# Tuning an antibody against a bacterial DUF503 protein

The target is a bacterial protein containing DUF503, a domain of unknown function. The site is a helical stretch rich in basic residues, together with nearby loops, and the binder is an antibody Fv.

Target sequence: MKVGLLRVALHVPASGSLKHKRRYLQSLKQRIRGKFNVSVAEVGSQDLWQRIDLGVAMVGGDAAYIDQVFTEVVKVIGRQADVDVLEEAREFL

Starting design: VH: QVQLQQSGAELMKPGASVKISCKATGYTFTDYDMEWVKQRPGHGLEWIGEIDPEKDETHYNEKFKGKATFTADKSSNTAYMQLSSLTSEDSAVYYCARDDDEPHFSPDYWGQGTSVTVSS VL: DIKMTQSPSSMYASLGERVTITCKASQDILDVLNWFQQKPGKSPKTLIYRADNLMDGVPSRFSGSGSGQDYSLTISSLEYEDMGIYYCLQGIKSPETFGSGTKLEIK

Computed backbone of the complex, before any changes:
């Protein structure tokens, strides 16, 4: 059994408020959950208007497969018009 | 029953100010945002902005900064929008609408509208 | 600002006909799209929220679909009470913006 952890830090320059950031985050999480069998949550920077720290977790039998899924998750995030990926980190347990 | 009751029609002179009220009943006023919308014939609907009555926080469409000012009175469950320096372009019907802030933007109940007419 | 392009601007349809109204966003709005109906002299009425969720009390002949930039409102069998103007609204990014409206008339 393998557990993968992905952390993605995002800059959201046009949000304007914590309310809009939260709405954007909830909608992005729903998009990711609709495409991939992963757990996703905000894991930091809840008080910052222009930053989202997103955590993604997946359990599986093959770390290489989990890593491929995380690559696709990052691609989905990177296609969003108003978001820049600042940091990306992966860990396998 | 959720209801949003707006103040009555206003006939105003150019340069004046007007304050429109939106009284909420049938729900906990501070649990929802209040949205404000402008409708002119031939111009469709325009979002003016919103107020979170719990935190007394406002957000304005840039077009309406300096024109519209939102307030809320928790003791009377009433939201207000003041329009300043009125011109003929401010002649419109103005709506308040309740918005379920979480998890998604979802205006669900609308006031009946307040007609503002600015004479030349 | 996110531009919402609504089609058609007006249409005529017969009772019982299937009607589709479309709304295109200038960018991905992550399904944060609402549909409203406005009858003459009345305030708007919310029909659909979050692209495909029907509001309580709205007849089941109404449905929403779409994702990303492209969204549709469908009336499966048109009734007389469905005449009016239909608007879409995105809520993902400030300022929230409406489509220009679709006037639906019965011939």
């Amino acid at each position: 059994m393998k557990v993968g952890l992905l952390r993605v830090a995002l800059h959201v320059p046009a949000s304007g408020s914590l309310k809009h950031k939260r709405r954007y985050l909830q909608s992005l999480k729903q998009r990711i959950r609709g495409k991939f069998n992963v757990s996703v949550a905000e894991v930091g920077s809840q008080d910052l208007w222009q930053r989202i720290d997103l955590g993604v977790a997946m359990v599986g039998g093959d770390a290489a497969y989990i890593d491929q899924v995380f690559t696709e998750v990052v691609k989905v995030i990177g296609r969003q018009a108003d978001v820049d990926v600042l940091e990306e980190a992966r860990e396998f347990l | 029953q959720v209801q949003l009751q707006q103040s009555g029609a206003e006939l105003m002179k150019p340069g004046a100010s007007v304050k429109i009220s939106c009284k909420a009943t049938g729900y906990t006023f501070t649990d929802y945002d209040m949205e404000w919308v402008k409708q002119r014939p031939g111009h469709g609907l325009e979002w003016i902005g919103e107020i979170d009555p719990e935190k007394d926080e406002t957000h304005y469409n840039e077009k309406f900064k300096g024109k519209a000012t939102f307030t809320a009175d928790k003791s009377s469950n009433t939201a207000y929008m003041q329009l300043s320096s009125l011109t003929s372009e401010d002649s419109a019907v103005y709506y308040c609408a309740r918005d379920d802030d979480e998890p998604h933007f979802s205006p669900d109940y609308w006031g009946q509208g307040t007609s503002v007419t600015v004479s030349s | 600002d996110i531009k919402m392009t609504q089609s058609p601007s007006s249409m005529y349809a017969s009772l019982g006909e299937r009607v589709t109204i479309t709304c295109k966003a200038s960018q991905d709005i992550l399904d944060v799209l609402n549909w409203f109906q406005q009858k003459p002299g009345k305030s708007p009425k919310t029909l659909i929220y979050r692209a495909d969720n029907l509001m309580d009390g709205v007849p089941s002949r109404f449905s929403g679909s779409g994702s990303g930039q492209d969204y549709s409102l469908t009336i499966s069998s048109l009734e007389y009470e469905d005449m009016g103007i239909y608007y879409c609204l995105q809520g993902i990014k400030s300022p929230e913006t409406f489509g220009s409206g679709t006037k639906l008339e019965i011939k």

Heavy and light chain residues carry the prefixes H: and L:, while target residues have none, so H20 is a target histidine. Numbering is sequential along each chain and follows no antibody scheme. All structures and outcomes here are computed, and none has been confirmed by experiment.

Each candidate is built on the running best and compared with it, beginning with the starting design.

## 1. L:I92Q + L:E96Q

Q: In CDR-L3, L:I92 rests against Y24, while L:E96 hydrogen-bonds to H20 and forms a salt bridge with R23. What happens when both become glutamine?

A: Predicted binding is sharply reduced, and the antibody can no longer be placed reliably. Losing a hydrophobic contact, a charge pair or both could be responsible.

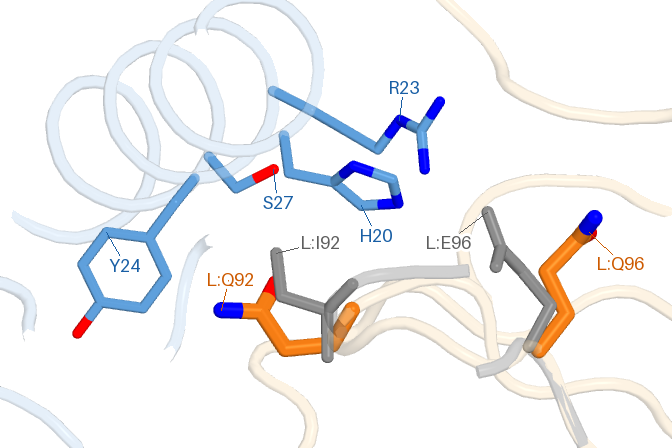
L:I92Q + L:E96Q overlaid on the earlier pose near H20, R23 and Y24, with old side chains gray, new ones orange and target residues blue. Each close-up shows one of several predicted models, with close polar atoms joined by dashes; the text goes by what most predictions agree on, which may be fewer bonds.

## 2. H:D101A + L:D31L + L:G91S

Q: H:D101 lies against K19 and pairs with its charge, L:D31 pairs with R31, and the backbone of L:G91 hydrogen-bonds to R23. What does changing all three do?

A: The modelled interaction gets stronger, making this the running best. H:A101 only grazes R23, L:L31 has no lasting contact, and L:S91 keeps the backbone bond. Elsewhere, H:D99 gains a salt bridge to R23 and L:E96 settles against H20, while L:Q27 loses its hydrogen bond to D82. The new contacts may outweigh the losses, but no single substitution can take the credit.

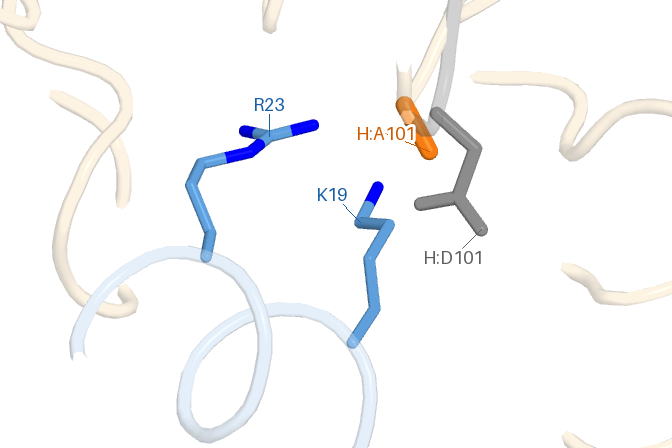
H:D101A beside K19 and R23.

## 3. H:D100I + L:D28L

Q: H:D100 brushes R23, and L:D28 in CDR-L1 forms a salt bridge with R31. Can hydrophobic residues take their places?

A: Predicted affinity is far lower, with no dependable binding geometry. Both substitutions remove negative charge near arginines, a plausible cost on this basic surface.

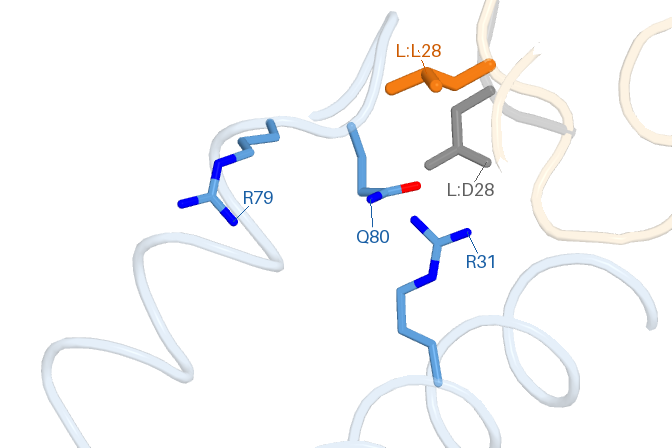
L:D28L overlaid on the earlier pose, near R31, R79 and Q80.

## 4. L:Q27I + L:L30Y + L:S91R

Q: L:Q27 touches A81, L:L30 nestles among Y24, S27, L28 and R31, and L:S91 holds R23 through its backbone. How does this trio fare?

A: It is computed to be strongly unfavorable, and the complex becomes uncertain. Tyrosine may crowd the leucine's niche, and arginine may repel R23, but the effects cannot be separated.

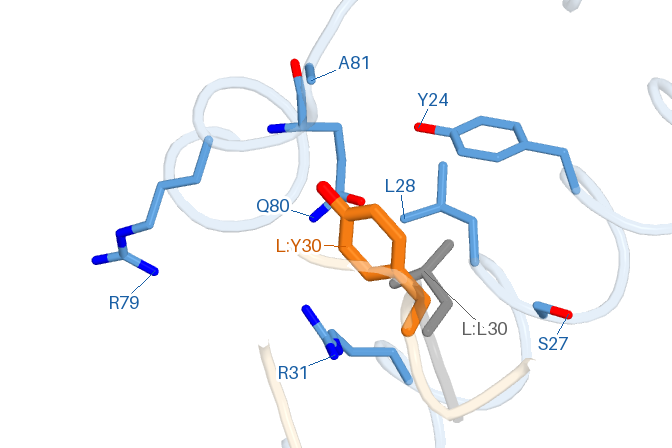
L:L30Y overlaid on the earlier pose, among Y24, S27, L28 and R31.

## 5. L:S91M

Q: L:S91 bonds to R23 through its main chain. Does the side chain matter?

A: It does: the modelled interaction gets much weaker, and no convincing pose emerges. Methionine offers the same backbone bonding groups, so the likely problem is too little room for its longer side chain.

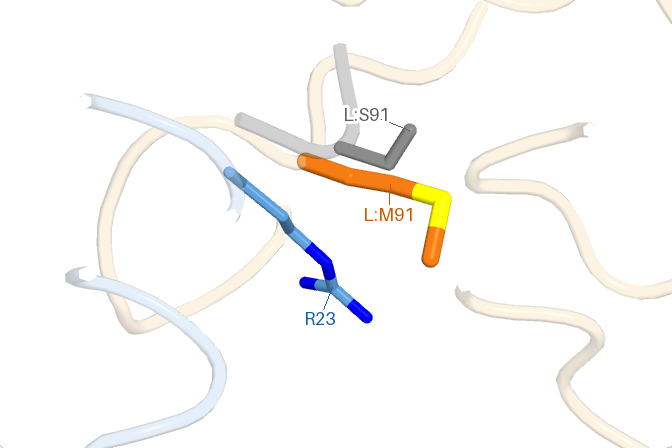
L:S91M next to R23.

## 6. H:D99N + L:D28S

Q: H:D99 in CDR-H3 forms salt bridges with K19 and R23, and L:D28 with R31. Will neutral polar residues serve?

A: Predicted binding is greatly reduced, leaving the antibody's position unresolved. Asparagine and serine can still hydrogen-bond, which suggests that charge itself matters at one or both positions.

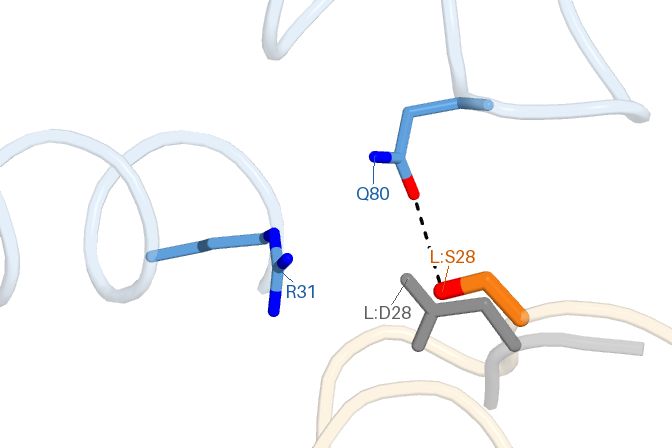
L:D28S near R31 and Q80.

## 7. H:S106V + L:S91Y

Q: H:S106 sits at the edge of R23, the residue held by the backbone of L:S91. What if both serines grow?

A: Predicted affinity ends up much lower, without a trustworthy complex. Tyrosine probably meets the same space limit as methionine, though the valine may contribute.

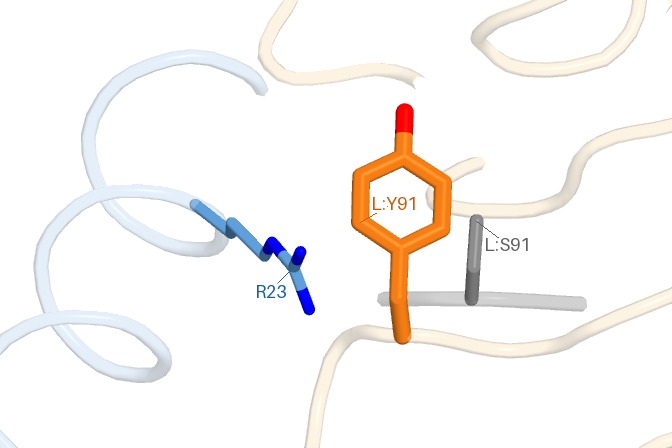
L:S91Y beside R23.

## 8. L:V32S

Q: L:V32 makes only glancing contact with R23 and S27. What does serine do here?

A: This lone substitution is computed to be highly unfavorable, and the docking becomes unreliable. Such light contacts do not explain the loss. Valine may instead support the shape of CDR-L1 or its fit against neighboring loops.

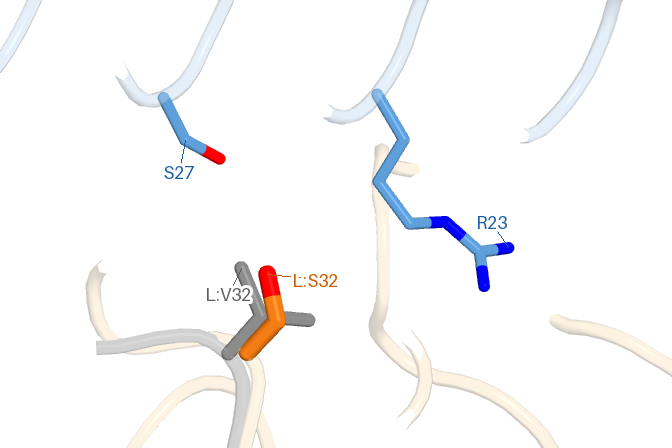
L:V32S overlaid on the earlier pose, near R23 and S27.

## 9. H:S106Y + L:I92V

Q: H:S106 skims R23, and L:I92 leans on Y24. What comes of enlarging one and trimming the other?

A: The modelled interaction gets far weaker, with no well-defined pose. Tyrosine could crowd the region around R23, or valine could cover too little of Y24.

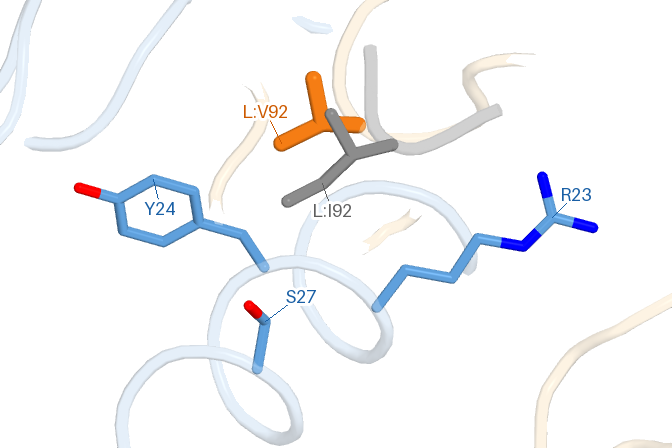
L:I92V near R23, Y24 and S27.

## 10. H:H59N + H:D99W + L:S94N

Q: H:H59 in CDR-H2 contacts S17, H:D99 pairs with K19 and R23, and L:S94 lies against H20. How do two asparagines and a tryptophan compare?

A: Predicted binding is heavily reduced, and the arrangement of the partners is uncertain. A bulky ring replacing the acid between two basic residues is a natural suspect, although neither asparagine is cleared.

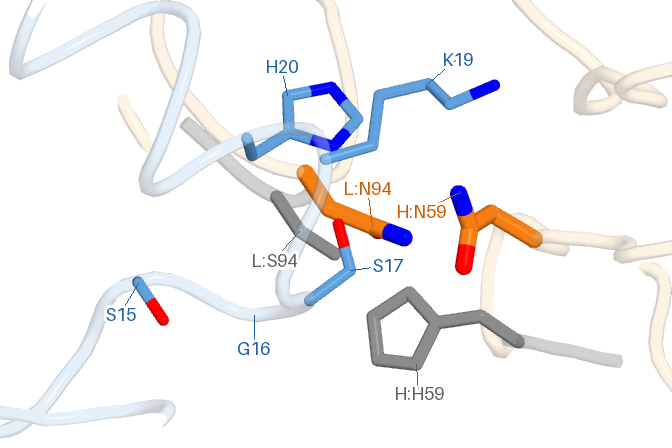
H:H59N + L:S94N near S17, K19 and H20.

## 11. H:D33L + L:S91E

Q: H:D33 in CDR-H1 forms a salt bridge with K19, and L:S91 has its backbone bond to R23. Can an acid be removed at one position and added at the other?

A: The exchange is computed to be very unfavorable and yields no credible pose. K19 loses a partner, and glutamate may be too long for L:91 despite its complementary charge.

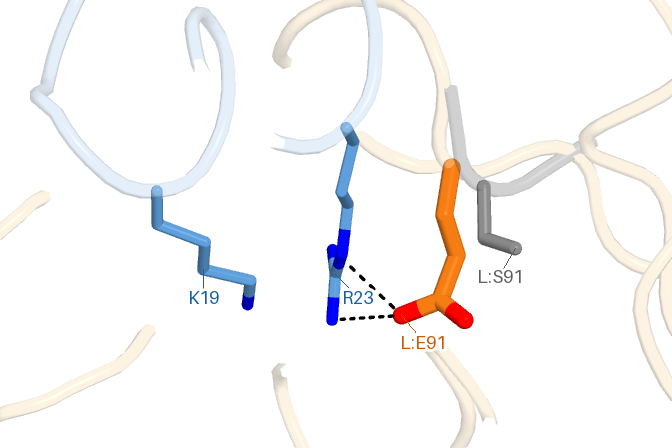
L:S91E with K19 and R23.

## 12. H:D99N + L:S91R

Q: H:D99 pairs with K19 and R23, and the L:S91 main chain also engages R23. What happens when these previously tried substitutions meet?

A: Predicted affinity is again far lower, and the antibody finds no settled position. Removing an acid and adding a large cation probably both work against this positive patch.

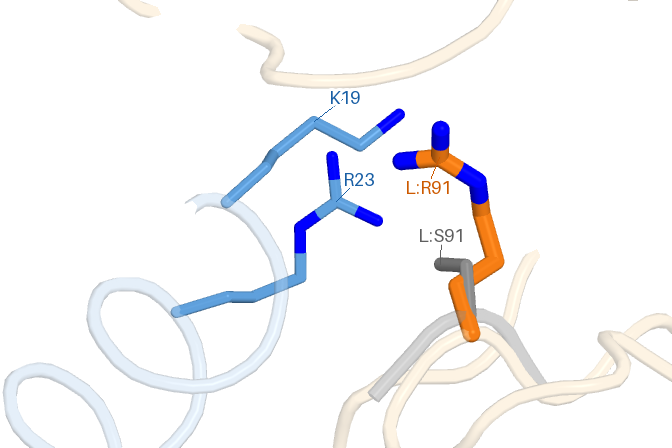
L:S91R overlaid on the earlier pose, near K19 and R23.

## 13. H:F105Y + L:L30N + L:I92E

Q: H:F105 lies along R23 and Q26, L:L30 among Y24, S27, L28 and R31, and L:I92 against Y24. What if all three become more polar?

A: The modelled interaction gets drastically weaker, and its geometry is left in doubt. The light chain gives up its hydrophobic cover for Y24, a likely but unisolated cause.

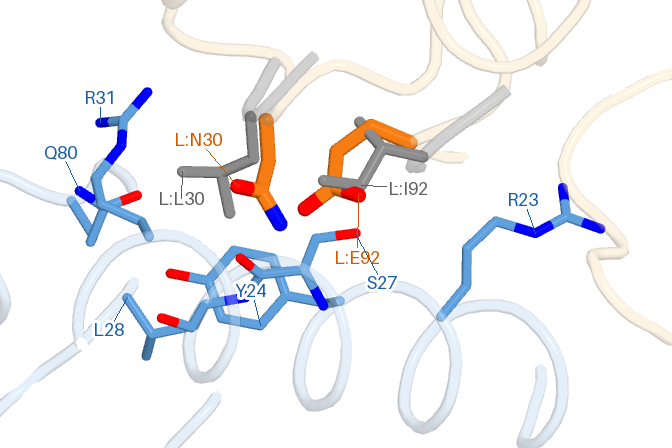
L:L30N + L:I92E overlaid on the earlier pose, around Y24, S27, L28 and R31.

## 14. H:F105Y + L:K93V

Q: H:F105 contacts R23 and Q26, while L:K93 forms a salt bridge with D82. How do tyrosine and valine perform?

A: Predicted binding is improved, and this candidate becomes the running best. H:Y105 stays against R23, L:V93 lightly touches H20, Y24 and D82, and L:Q27 regains its hydrogen bond to D82. Shedding a positive charge near a basic surface may help, though the tyrosine could also contribute. Its tolerance here points to the light chain substitutions as the trouble in candidate 13.

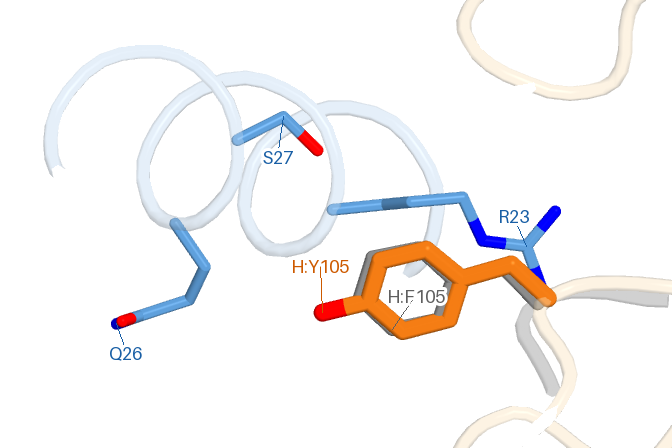
H:F105Y beside R23, Q26 and S27.

## 15. H:A101D

Q: H:A101 makes only faint contact with K19 and R23. What does restoring the original aspartate do?

A: Predicted affinity is higher, so the reversion joins the running best. H:D101 lies against K19 and forms salt bridges with R22 and R23, which probably explains the gain. Candidate 2 may therefore have advanced despite its alanine.

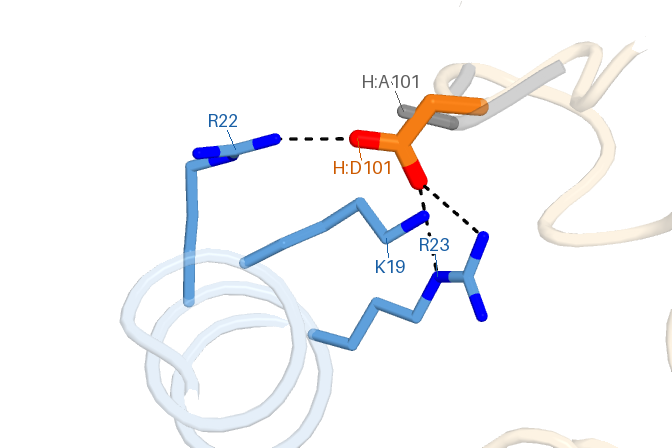
H:A101D among K19, R22 and R23.

## 16. L:S91G + L:I92L

Q: L:S91 keeps its backbone bond to R23, and L:I92 now touches both R23 and Y24. What do glycine and leucine change?

A: Predicted binding is essentially unchanged, and the running best stays as it is. L:G91 preserves the backbone bond, and L:L92 contacts Y24 but not R23. This fits a need for a tiny residue followed by a sizeable aliphatic one.

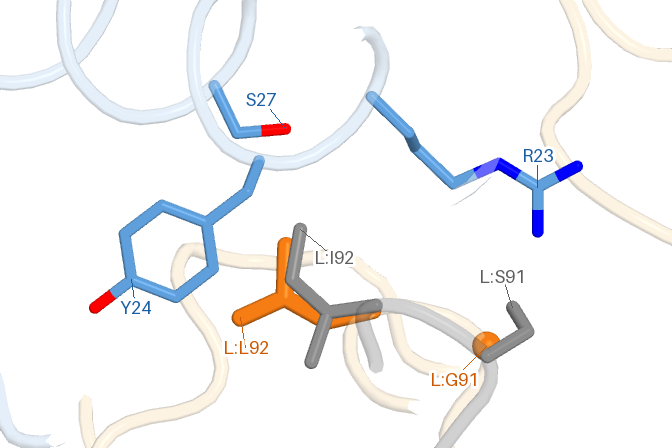
L:S91G + L:I92L near R23, Y24 and S27.

## 17. H:D33F + L:D28N

Q: H:D33 pairs with K19, while L:D28 pairs with R31 and hydrogen-bonds to Q80. Can phenylalanine and asparagine stand in?

A: The modelled interaction gets much weaker. H:F33 touches K19 without a salt bridge, and L:N28 merely grazes R31 and Q80. H:D101 also loses its packing against K19, and L:L30 against R31. Shape contact seems a poor replacement for charge pairing, though the cost cannot be divided between the substitutions.

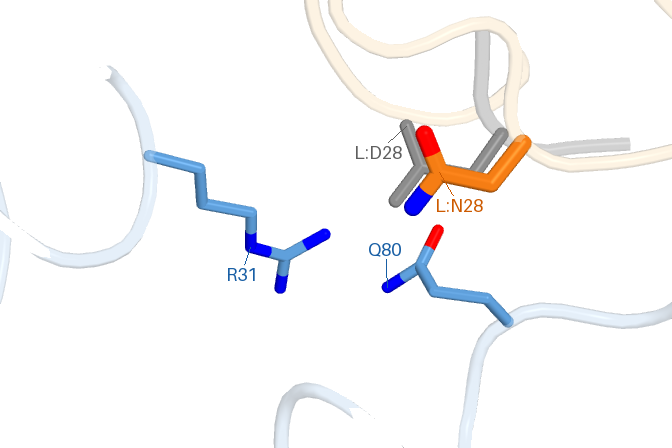
L:D28N near R31 and Q80.

## 18. H:P103E + L:L31D

Q: Neither H:P103 nor L:L31 has a persistent contact with the target. What happens when both become acidic?

A: The pair is computed to be favorable and becomes the running best. L:D31 recovers the starting salt bridge to R31, while H:E103 stays out of steady contact. That bridge is the visible explanation, but glutamate could also help through longer-range attraction or loop shape.

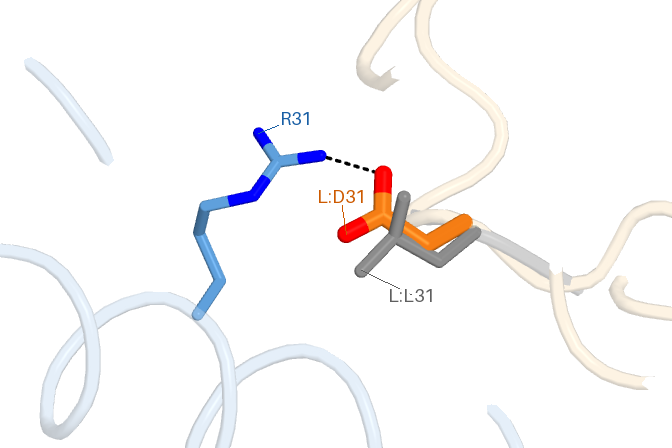
L:L31D facing R31.

## The resulting design

Candidate 18 is the best overall, with a confidently modelled interface and much higher predicted affinity than the start. Since H:D101 and L:D31 are both restored, its net changes are H:P103E + H:F105Y + L:G91S + L:K93V.

Final design: VH: QVQLQQSGAELMKPGASVKISCKATGYTFTDYDMEWVKQRPGHGLEWIGEIDPEKDETHYNEKFKGKATFTADKSSNTAYMQLSSLTSEDSAVYYCARDDDEEHYSPDYWGQGTSVTVSS VL: DIKMTQSPSSMYASLGERVTITCKASQDILDVLNWFQQKPGKSPKTLIYRADNLMDGVPSRFSGSGSGQDYSLTISSLEYEDMGIYYCLQSIVSPETFGSGTKLEIK

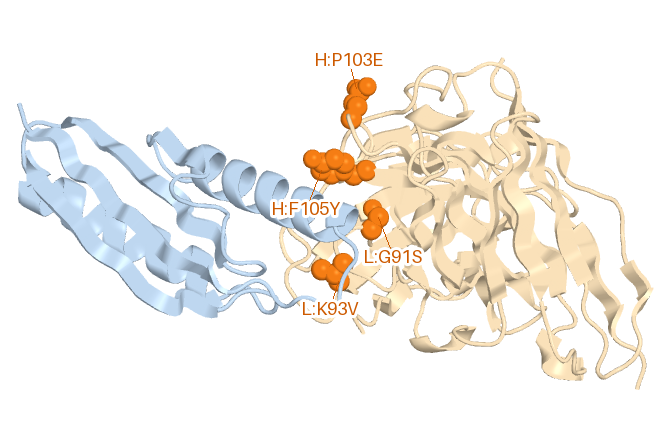
The whole final complex, with the target pale blue, the binder pale orange and side chains that differ from the start as orange spheres.

## What this target wants

The predictions favor acids placed against the target's basic residues. H:D33, H:E35, H:E50 and H:D99 surround K19; H:D99, H:D101 and L:E96 engage R23; and L:D28 and L:D31 hold R31. Only the benefit of H:D101 is shown in isolation, and H:E35 and H:E50 are never varied.

Alongside these charges, the models favor aliphatic residues around Y24: leucine at L:30, isoleucine or leucine at L:92, and valine at L:93. An aromatic ring at H:105 covers R23, while H:W47, L:S94 and L:E96 meet H20. L:91 appears to need glycine or serine, and L:32 prefers valine to serine despite its slight contact.

The predictions argue against larger side chains at L:91 and, with less certainty because the substitutions come in groups, against enlarging H:S106, making L:30 or L:92 polar, and neutralizing H:D33, H:D99, L:D28 or L:E96.